# Fitting a nanobody to the helices of a DUF5339 protein

The target, a DUF5339 domain-containing protein from Enterobacterales, offers a helical surface where greasy methionines and leucines lie among polar glutamines. A binder has to cover the former without depriving the latter of hydrogen bonds. Ours is a nanobody of 114 residues, numbered sequentially like the target, without an antibody scheme. Every structure and effect on binding here is a model's plausible guess, and none has been measured.

Target sequence: MKKLILACSLLAMSSSVFAGEMTDTCKKYVEEVDALIAKASETNDAAKQQMEALKTQMEQAKQQISAMPTEQQDPACKQGLDMMAQMKTSMGIK

Starting nanobody: QVQLVESGGGLVQAEGSLRLSCLVSGDTLGFLDIGWYRQAPGKQREFVARIFVFVFKDYADSVRGRFTISKDNSKKTLYLQMGSLQPEDTAVYYCRLRLGRDYWGQGTQVTVSS

Structure prediction before any mutation:
């Protein structure tokens, strides 16, 4: 393990350098979720508590996204964007 | 009103497979947090799998690699594909939707014989 890390450090970062960057599709997904959280956070105490739970879920999702190879990110986040559009329609949010 | 109806349970031999379905009716706000729980005789209800933040998945360690959760939004249906079933998977399986509060289905019995 440590020896492999040293070799990767000499060439670049470790072989796990893969994940730190989101594709443009996943950046849009995160932005859409963050915008929803911002819109709903200032309504009442119950909505605020629900948005705090969503923030926690979003941090878990960001970690999953960052651990994915970039070619796997876009299908996952495109599904997330499609679901966000459906939810906005159901909630009456433009 | 939100209603959850599970189906697909039954009797299956060890190493077999089943697919559970949960039909969601009513206004669901796009399935923000939906998943499966199970309760074996004499035990507490336990988490099995969920989809959260629309698309991301969590599994209990005891089912990871054997069970796959998925959904079809056009059919308003959540699925649990269960493979490599063992007698320890015997339980009533419940669909749960979190939407401001928890909604639960009636449950479907899965029995795995040795």
């Amino acid at each position: 393990m440590k020896k492999l890390i040293l070799a990767c450090s000499l060439l670049a970062m470790s072989s796990s350098v893969f994940a730190g960057e989101m594709t443009d599709t996943c950046k849009k997904y995160v932005e859409e979720v963050d915008a929803l959280i911002a819109k709903a956070s200032e309504t009442n105490d119950a909505a605020k508590q629900q948005m705090e739970a969503l923030k926690t879920q979003m941090e878990q999702a960001k970690q999953q996204i960052s651990a994915m190879p970039t070619e796997q990110q876009d299908p996952a986040c495109k599904q997330g964007l499609d679901m966000m559009a459906q939810m906005k329609t159901s909630m009456g949010i433009k | 009103q939100v209603q959850l109806v599970e189906s697909g349970g039954g009797l299956v031999q060890a190493e077999g497979s089943l697919r559970l379905s949960c039909l969601v009716s009513g206004d669901t706000l796009g399935f923000l947090d939906i998943g499966w729980y199970r309760q074996a005789p004499g035990k507490q209800r336990e988490f099995v799998a969920r989809i959260f933040v629309f698309v991301f998945k969590d599994y209990a360690d005891s089912v990871r690699g054997r069970f796959t959760i998925s959904k079809d939004n056009s059919k308003k249906t959540l699925y649990l594909q269960m493979g490599s079933l063992q007698p320890e998977d015997t339980a009533v399986y419940y669909c749960r939707l979190r939407l401001g509060r928890d909604y639960w289905g009636q449950g479907t019995q899965v029995t795995v014989s040795s």

At the start, the binder's CDR2 loop makes most of the contacts, through a hydrophobic run from Phe52 to Phe56 and a hydrogen bond from Arg50 to the target's Gln60. All substitutions are in the binder, each set made on the best design so far.

## 1. Positions 29 and 55

Q: What do L29I and V55N do to the starting design?

A: They are predicted to diminish binding. Leu29 only grazes the target's Met87 and Met91, while Val55 rests against its Gln79 and Gly80. The variant has no reliable pose, but polar asparagine may cover that patch less well than valine.

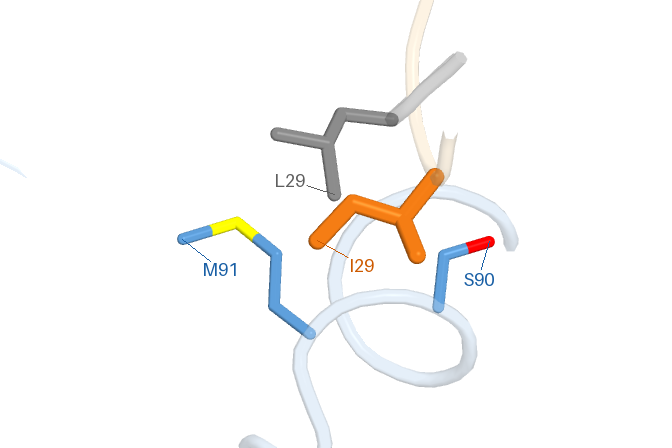
L29I laid onto the starting pose near Ser90 and Met91, with the old side chain gray, the new one orange and target residues blue. Only one of the repeated predictions is pictured each time, with dashes for its possible hydrogen bonds; the text counts only contacts that most of the models share.

## 2. Positions 31 and 53

Q: How does the binder fare with F31Y and V53L?

A: Predicted binding is about the same, and neither is kept. Phe31 has no steady contact, whereas Val53 nestles among the target's Tyr29, Leu54, Gln57 and Met58. Leucine preserves the greasy character, though the variant's uncertain placement hides whether it fits.

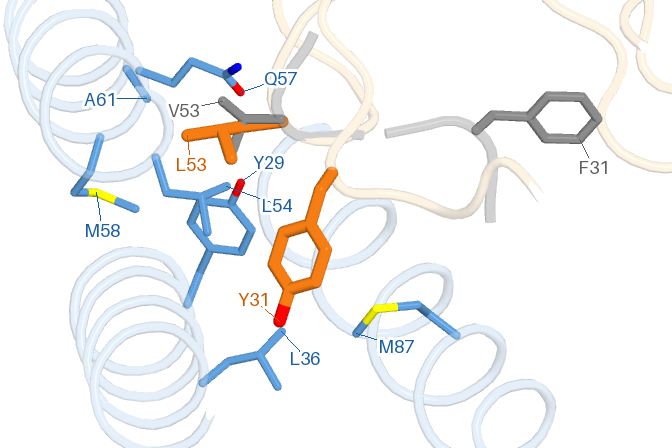
V53L and F31Y, with target residues including Tyr29, Leu54, Met58 and Met87.

## 3. Positions 29, 55 and 56

Q: What happens with the more polar L29T, V55S and F56D?

A: This design comes out behind in the prediction. Besides changing the two positions from design 1, it removes the Phe56 ring from the target's Tyr29, Ala61, Gln64 and Ile65. No dependable pose emerges, but burying aspartate's charge there would probably be costly.

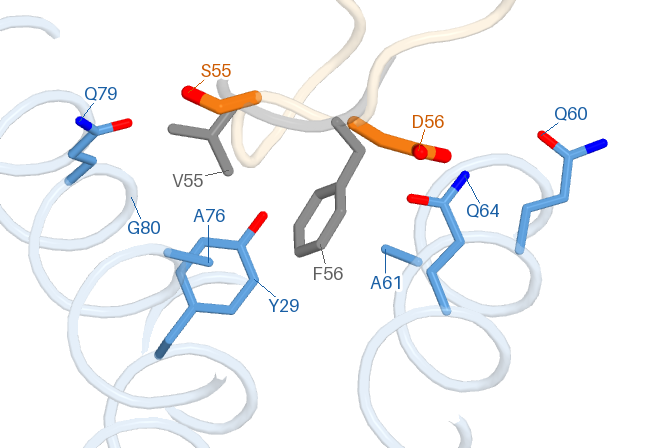
F56D and V55S laid onto the starting pose, near the target's Tyr29, Ala61, Gln79 and Gly80.

## 4. Positions 52 and 56

Q: What is the effect of F52L with F56Y?

A: The variant is predicted to bind worse, and its position is unresolved. Phe52 lies against the target's Gln57 and Gln60, whose flat amides may favor a ring over leucine. Alternatively, the hydroxyl of Tyr56 may sit poorly near the target's Ile65.

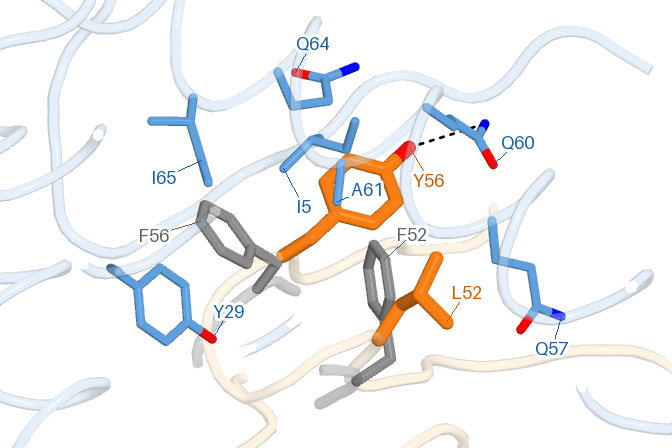
F56Y and F52L beside the target's Tyr29, Gln57, Gln60 and Ile65.

## 5. Positions 50, 54 and 57

Q: Where do R50Y, F54I and K57T leave the design?

A: Behind in the prediction, with no trustworthy pose. They remove the arginine that bonds to the target's Gln60 and the ring that covers its Met83, Met84 and Met87. Either loss could matter more than that of Lys57, which merely brushes the target's Gln64.

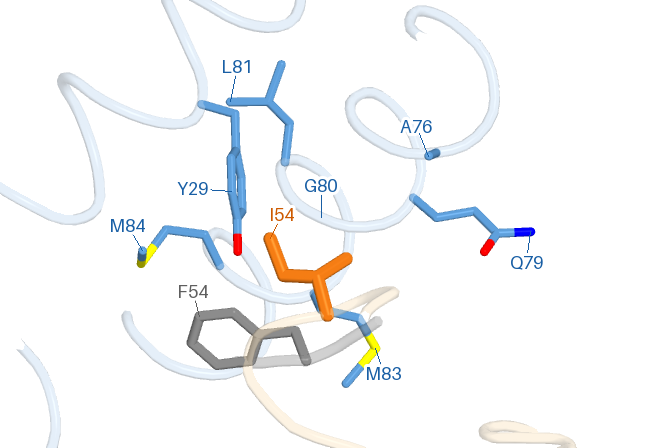
F54I laid onto the starting pose, near the target's Tyr29, Met83 and Met84.

## 6. Positions 31 and 99

Q: What follows from combining F31Y with L99N?

A: The pair is predicted to boost binding, and this becomes the best design so far. Neither Phe31 nor Leu99 has a steady contact; Tyr31 now skims the target's Gln50, and Asn99 its Gln50 and Ala53. Polar groups may suit this edge, but such faint contacts explain little.

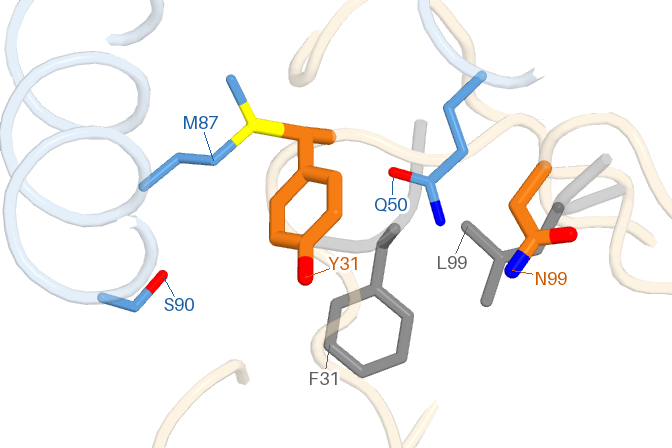
F31Y and L99N near the target's Gln50, Met87 and Ser90, with the old binder laid onto the new pose.

## 7. Positions 32, 52 and 54

Q: With Tyr31 and Asn99 in place, what do L32V, F52A and F54P do?

A: Binding is predicted to diminish. Leu32 makes only glancing contact, but Phe52 covers the target's Gln57, Gln60 and Ala61, and Phe54 its methionine cluster. No pose is well supported; losing both rings probably sacrifices buried surface, and proline may distort the loop.

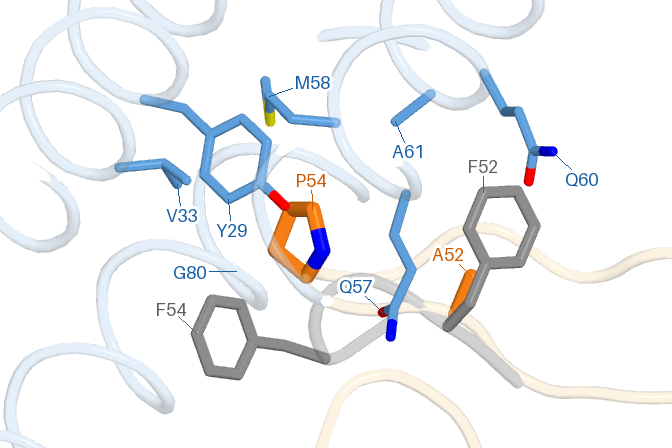
F54P and F52A laid onto the earlier pose, near the target's Tyr29, Gln57, Gln60 and Ala61.

## 8. Positions 31, 32 and 56

Q: How do Y31F, L32E and F56Y compare with the best design so far?

A: They come out far behind in the prediction, without a credible pose. Position 31 loses its hydroxyl near the target's Gln50, position 32 gains a charge near its Gln57, and position 56 gains a hydroxyl. F56Y also appears in design 4, which makes it a suspect, though it is never tested alone.

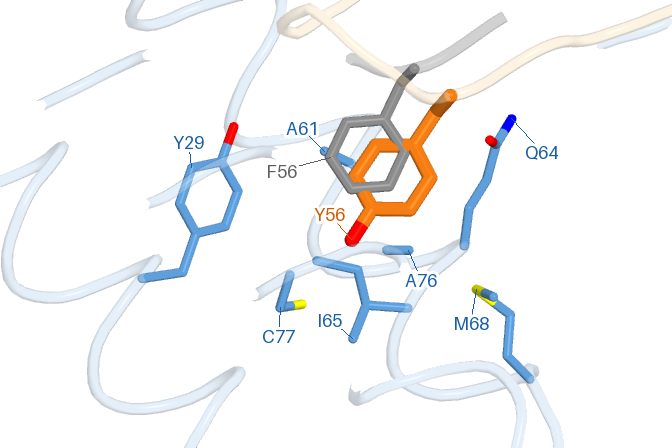
F56Y with the target's Tyr29, Ala61, Gln64 and Ile65.

## 9. Positions 52 and 53

Q: What about F52V together with V53L?

A: This design is predicted to bind far worse and cannot be placed reliably. Val53 sits in a pocket including the target's Tyr29, Met58 and Ala61, while Phe52 covers the neighboring glutamines. Since V53L accompanies little change in design 2, the lost ring is the likelier cause, although the background differs.

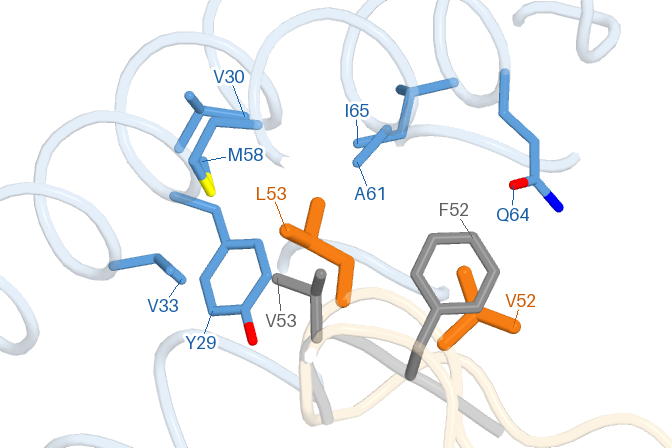
V53L and F52V near the target's Tyr29, Val33, Met58 and Ala61.

## 10. Positions 55 and 57

Q: What does the prediction make of V55F and K57N?

A: Binding is predicted to diminish sharply. Val55 fits against the target's Gln79, Gly80 and Met83, where a ring may lack room. Lys57 bonds to the target's Gln64 through its backbone, which asparagine could also do, but no firm pose is available to check.

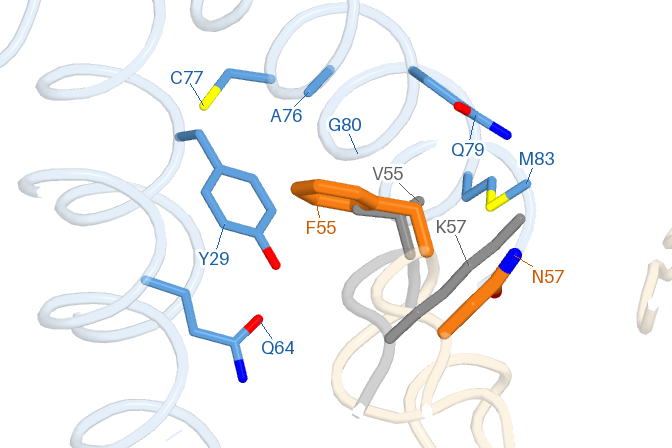
V55F and K57N near the target's Gln64, Gln79, Gly80 and Met83.

## 11. Positions 54 and 100

Q: What comes of F54I with G100K?

A: The variant is predicted to bind much worse, and its pose is uncertain. Isoleucine may cover the target's Met83, Met84 and Met87 less fully than Phe54. Meanwhile, a long, charged side chain replaces Gly100, whose backbone bonds to the target's Gln49. Either could be responsible.

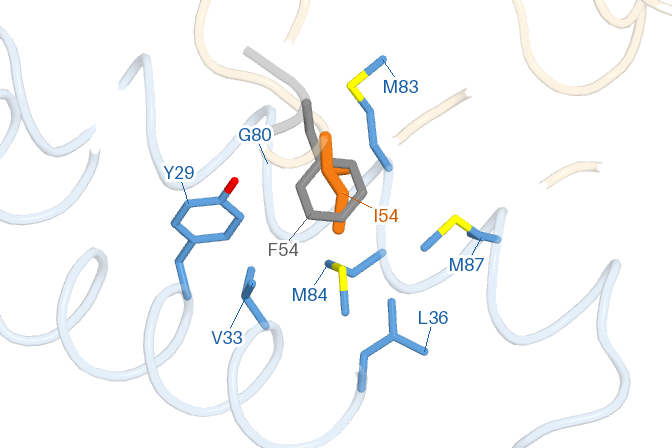
F54I among the target's Tyr29, Met83, Met84 and Met87.

## 12. Positions 33 and 53

Q: What happens when D33E and V53M lengthen two side chains?

A: The design comes out far ahead in the prediction, and both are carried forward. Met53 keeps the backbone bond to the target's Tyr29, loses the one to Gln57, and newly reaches Val30, Val33 and Ile65. Its flexible, unbranched chain plausibly fills the pocket better than valine. Glu33 touches the target's Gln57 more lightly than Asp33 does.

The pose shifts too: Leu32 settles against the target's Ile37, Gln57 and Met58, while Arg50 loses its bond and Phe52 leaves the target's Gln57 and Gln60. Neither substitution can claim the gain alone.

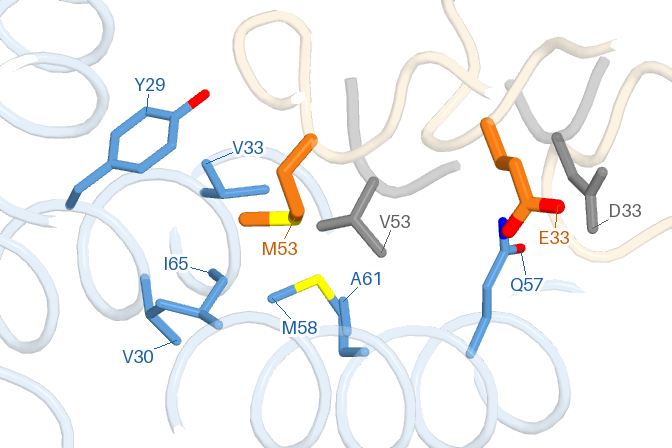
V53M and D33E with the target's Tyr29, Val30, Val33, Gln57 and Ile65.

## 13. Positions 57 and 100

Q: Building on Glu33 and Met53, what do K57T and G100F do?

A: They are predicted to diminish binding greatly. Thr57 makes a backbone bond to the target's Gln64, where Lys57 has no steady contact. Phe100 trades glycine's backbone bond, by now to the target's Gln57, for contact with Ala47 and Met91. As the pose shifts, Glu33, Arg50 and Phe52 engage the target's glutamines, but Leu32 loses its packing. That loss may matter, though the contacts do not clearly explain so large a drop.

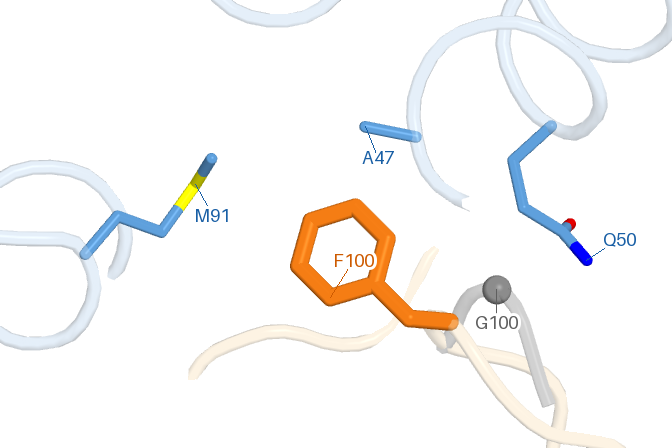
G100F near the target's Ala47, Gln50 and Met91, with the old binder laid onto the new pose.

## 14. Positions 29, 32 and 100

Q: And if G100F comes with L29D and L32F?

A: This design is predicted to bind better, and all three are kept. Asp29 meets the target's Ser90 and Met91, where Leu29 has no steady contact. Phe32 leaves leucine's partners Ile37 and Met58, keeps Gln57, and adds Gln50, Met51, Leu54 and Met87. Phe100 gives up glycine's backbone bond and sinks among the target's Leu36, Ala40, Ala47, Met51, Met87, Met91 and Ile93.

In the shifted pose, Glu33 and Arg50 bond to the target's Gln57 and Gln60, although Phe54 and Val55 lose some contacts. The two new rings may seat each other in one hydrophobic groove, which would fit the different outcome of G100F in design 13.

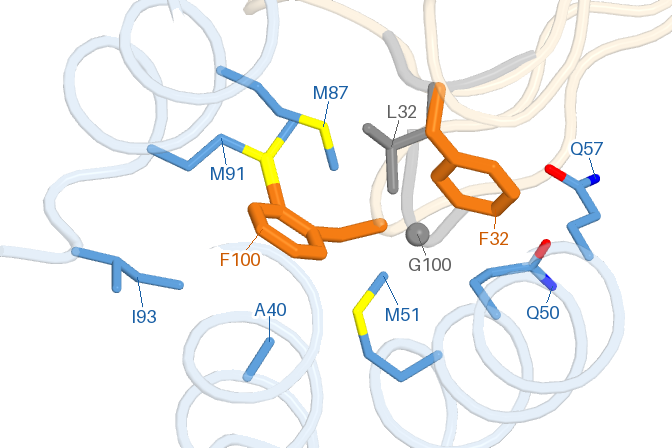
G100F and L32F near the target's Ala40, Met51, Met87 and Met91, with the old binder laid onto the new pose.

## 15. Positions 29 and 58

Q: What is the result of D29L with D58Y?

A: The design falls far behind in the prediction, with no convincing pose. It removes Asp29 from beside the target's Ser90 and Met91, along with the Asp58 carboxylate, which by now bonds to the target's Gln60. Both aspartates may help, but their contributions cannot be separated.

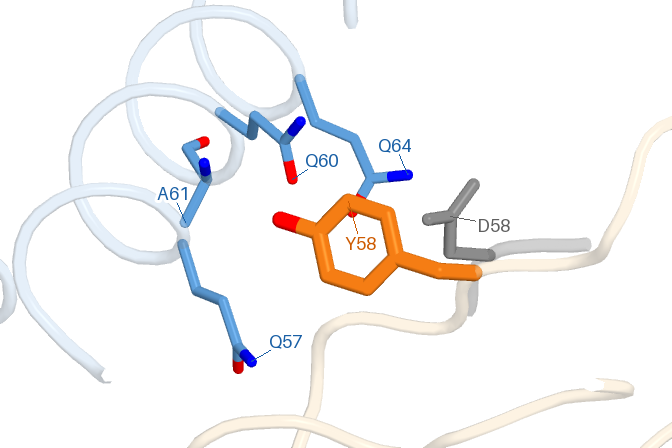
D58Y near the target's Gln57, Gln60, Ala61 and Gln64.

## 16. Positions 32 and 102

Q: How does the binder respond to F32N and D102E?

A: It is predicted to bind far worse. Of the ring's partners on the target, Asn32 retains only Leu54, and Glu102 loses aspartate's light touch on Gln50. The backbone of Phe100 gains a bond to the target's Gln50, but Asp58 and Arg98 lose their bonds, and Asp29 leaves the target's Ser90. The small polar asparagine probably leaves the groove underfilled.

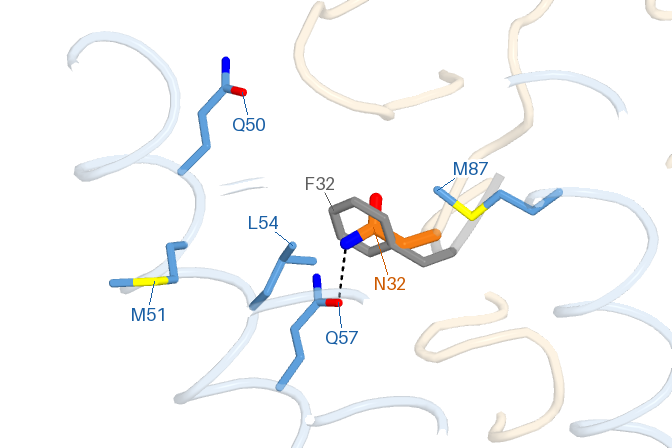
F32N with the target's Gln50, Met51, Leu54, Gln57 and Met87.

## 17. Positions 30, 32 and 56

Q: What do G30L, F32K and F56L bring?

A: Binding is predicted to diminish steeply, and the pose is in doubt. Leucine adds bulk where Gly30 grazes the target's Met87 and Ser90, lysine brings charge to the greasy site of Phe32, and Leu56 removes the ring from the target's Ala61 and Ile65. Any of these could contribute.

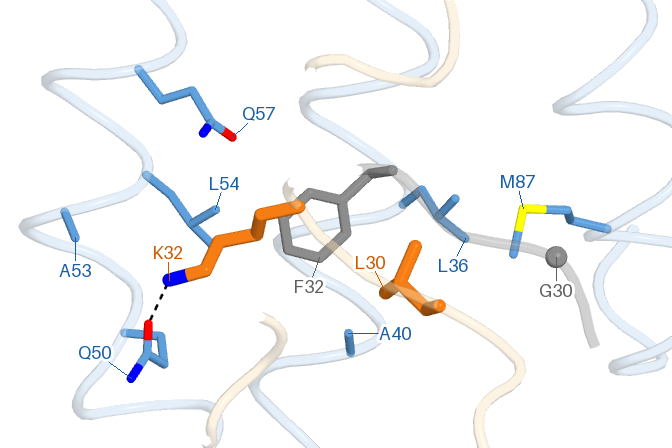
F32K and G30L near the target's Leu36, Gln50, Leu54 and Met87.

## What this target wants

Design 14 is the best overall, carrying L29D, F31Y, L32F, D33E, V53M, L99N and G100F. It is predicted to bind far better than the start, with a confidently modelled interface.

Final sequence: QVQLVESGGGLVQAEGSLRLSCLVSGDTDGYFEIGWYRQAPGKQREFVARIFMFVFKDYADSVRGRFTISKDNSKKTLYLQMGSLQPEDTAVYYCRLRNFRDYWGQGTQVTVSS

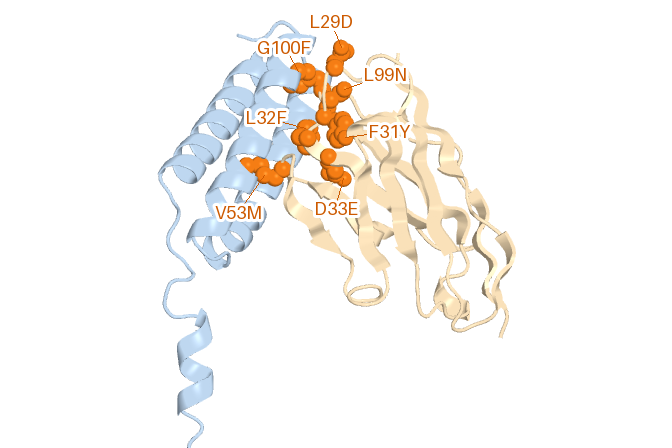
The final complex, with the target pale blue, the binder pale orange and side chains that differ from the start as orange spheres.

The predictions favor a hydrophobic core with a polar rim, though grouped substitutions leave individual credit uncertain. In the core, they favor aromatic rings at binder positions 32 and 100 together, filling the groove around the target's Met51 and Met87. CDR2 does best with flexible Met53 by the target's Tyr29 and Val33, compact Val55 against its Gly80, and phenylalanines at 52, 54 and 56.

At the rim, the predictions favor hydrogen-bonding partners for the target's glutamines: Glu33 for Gln57, Arg50 and Asp58 for Gln60, Arg98 for Gln50, and the Lys57 backbone for Gln64. Asp29 lies beside the target's Ser90. They disfavor designs that replace the CDR2 phenylalanines, make position 55 polar or bulky, or put a small, polar or charged side chain at position 32.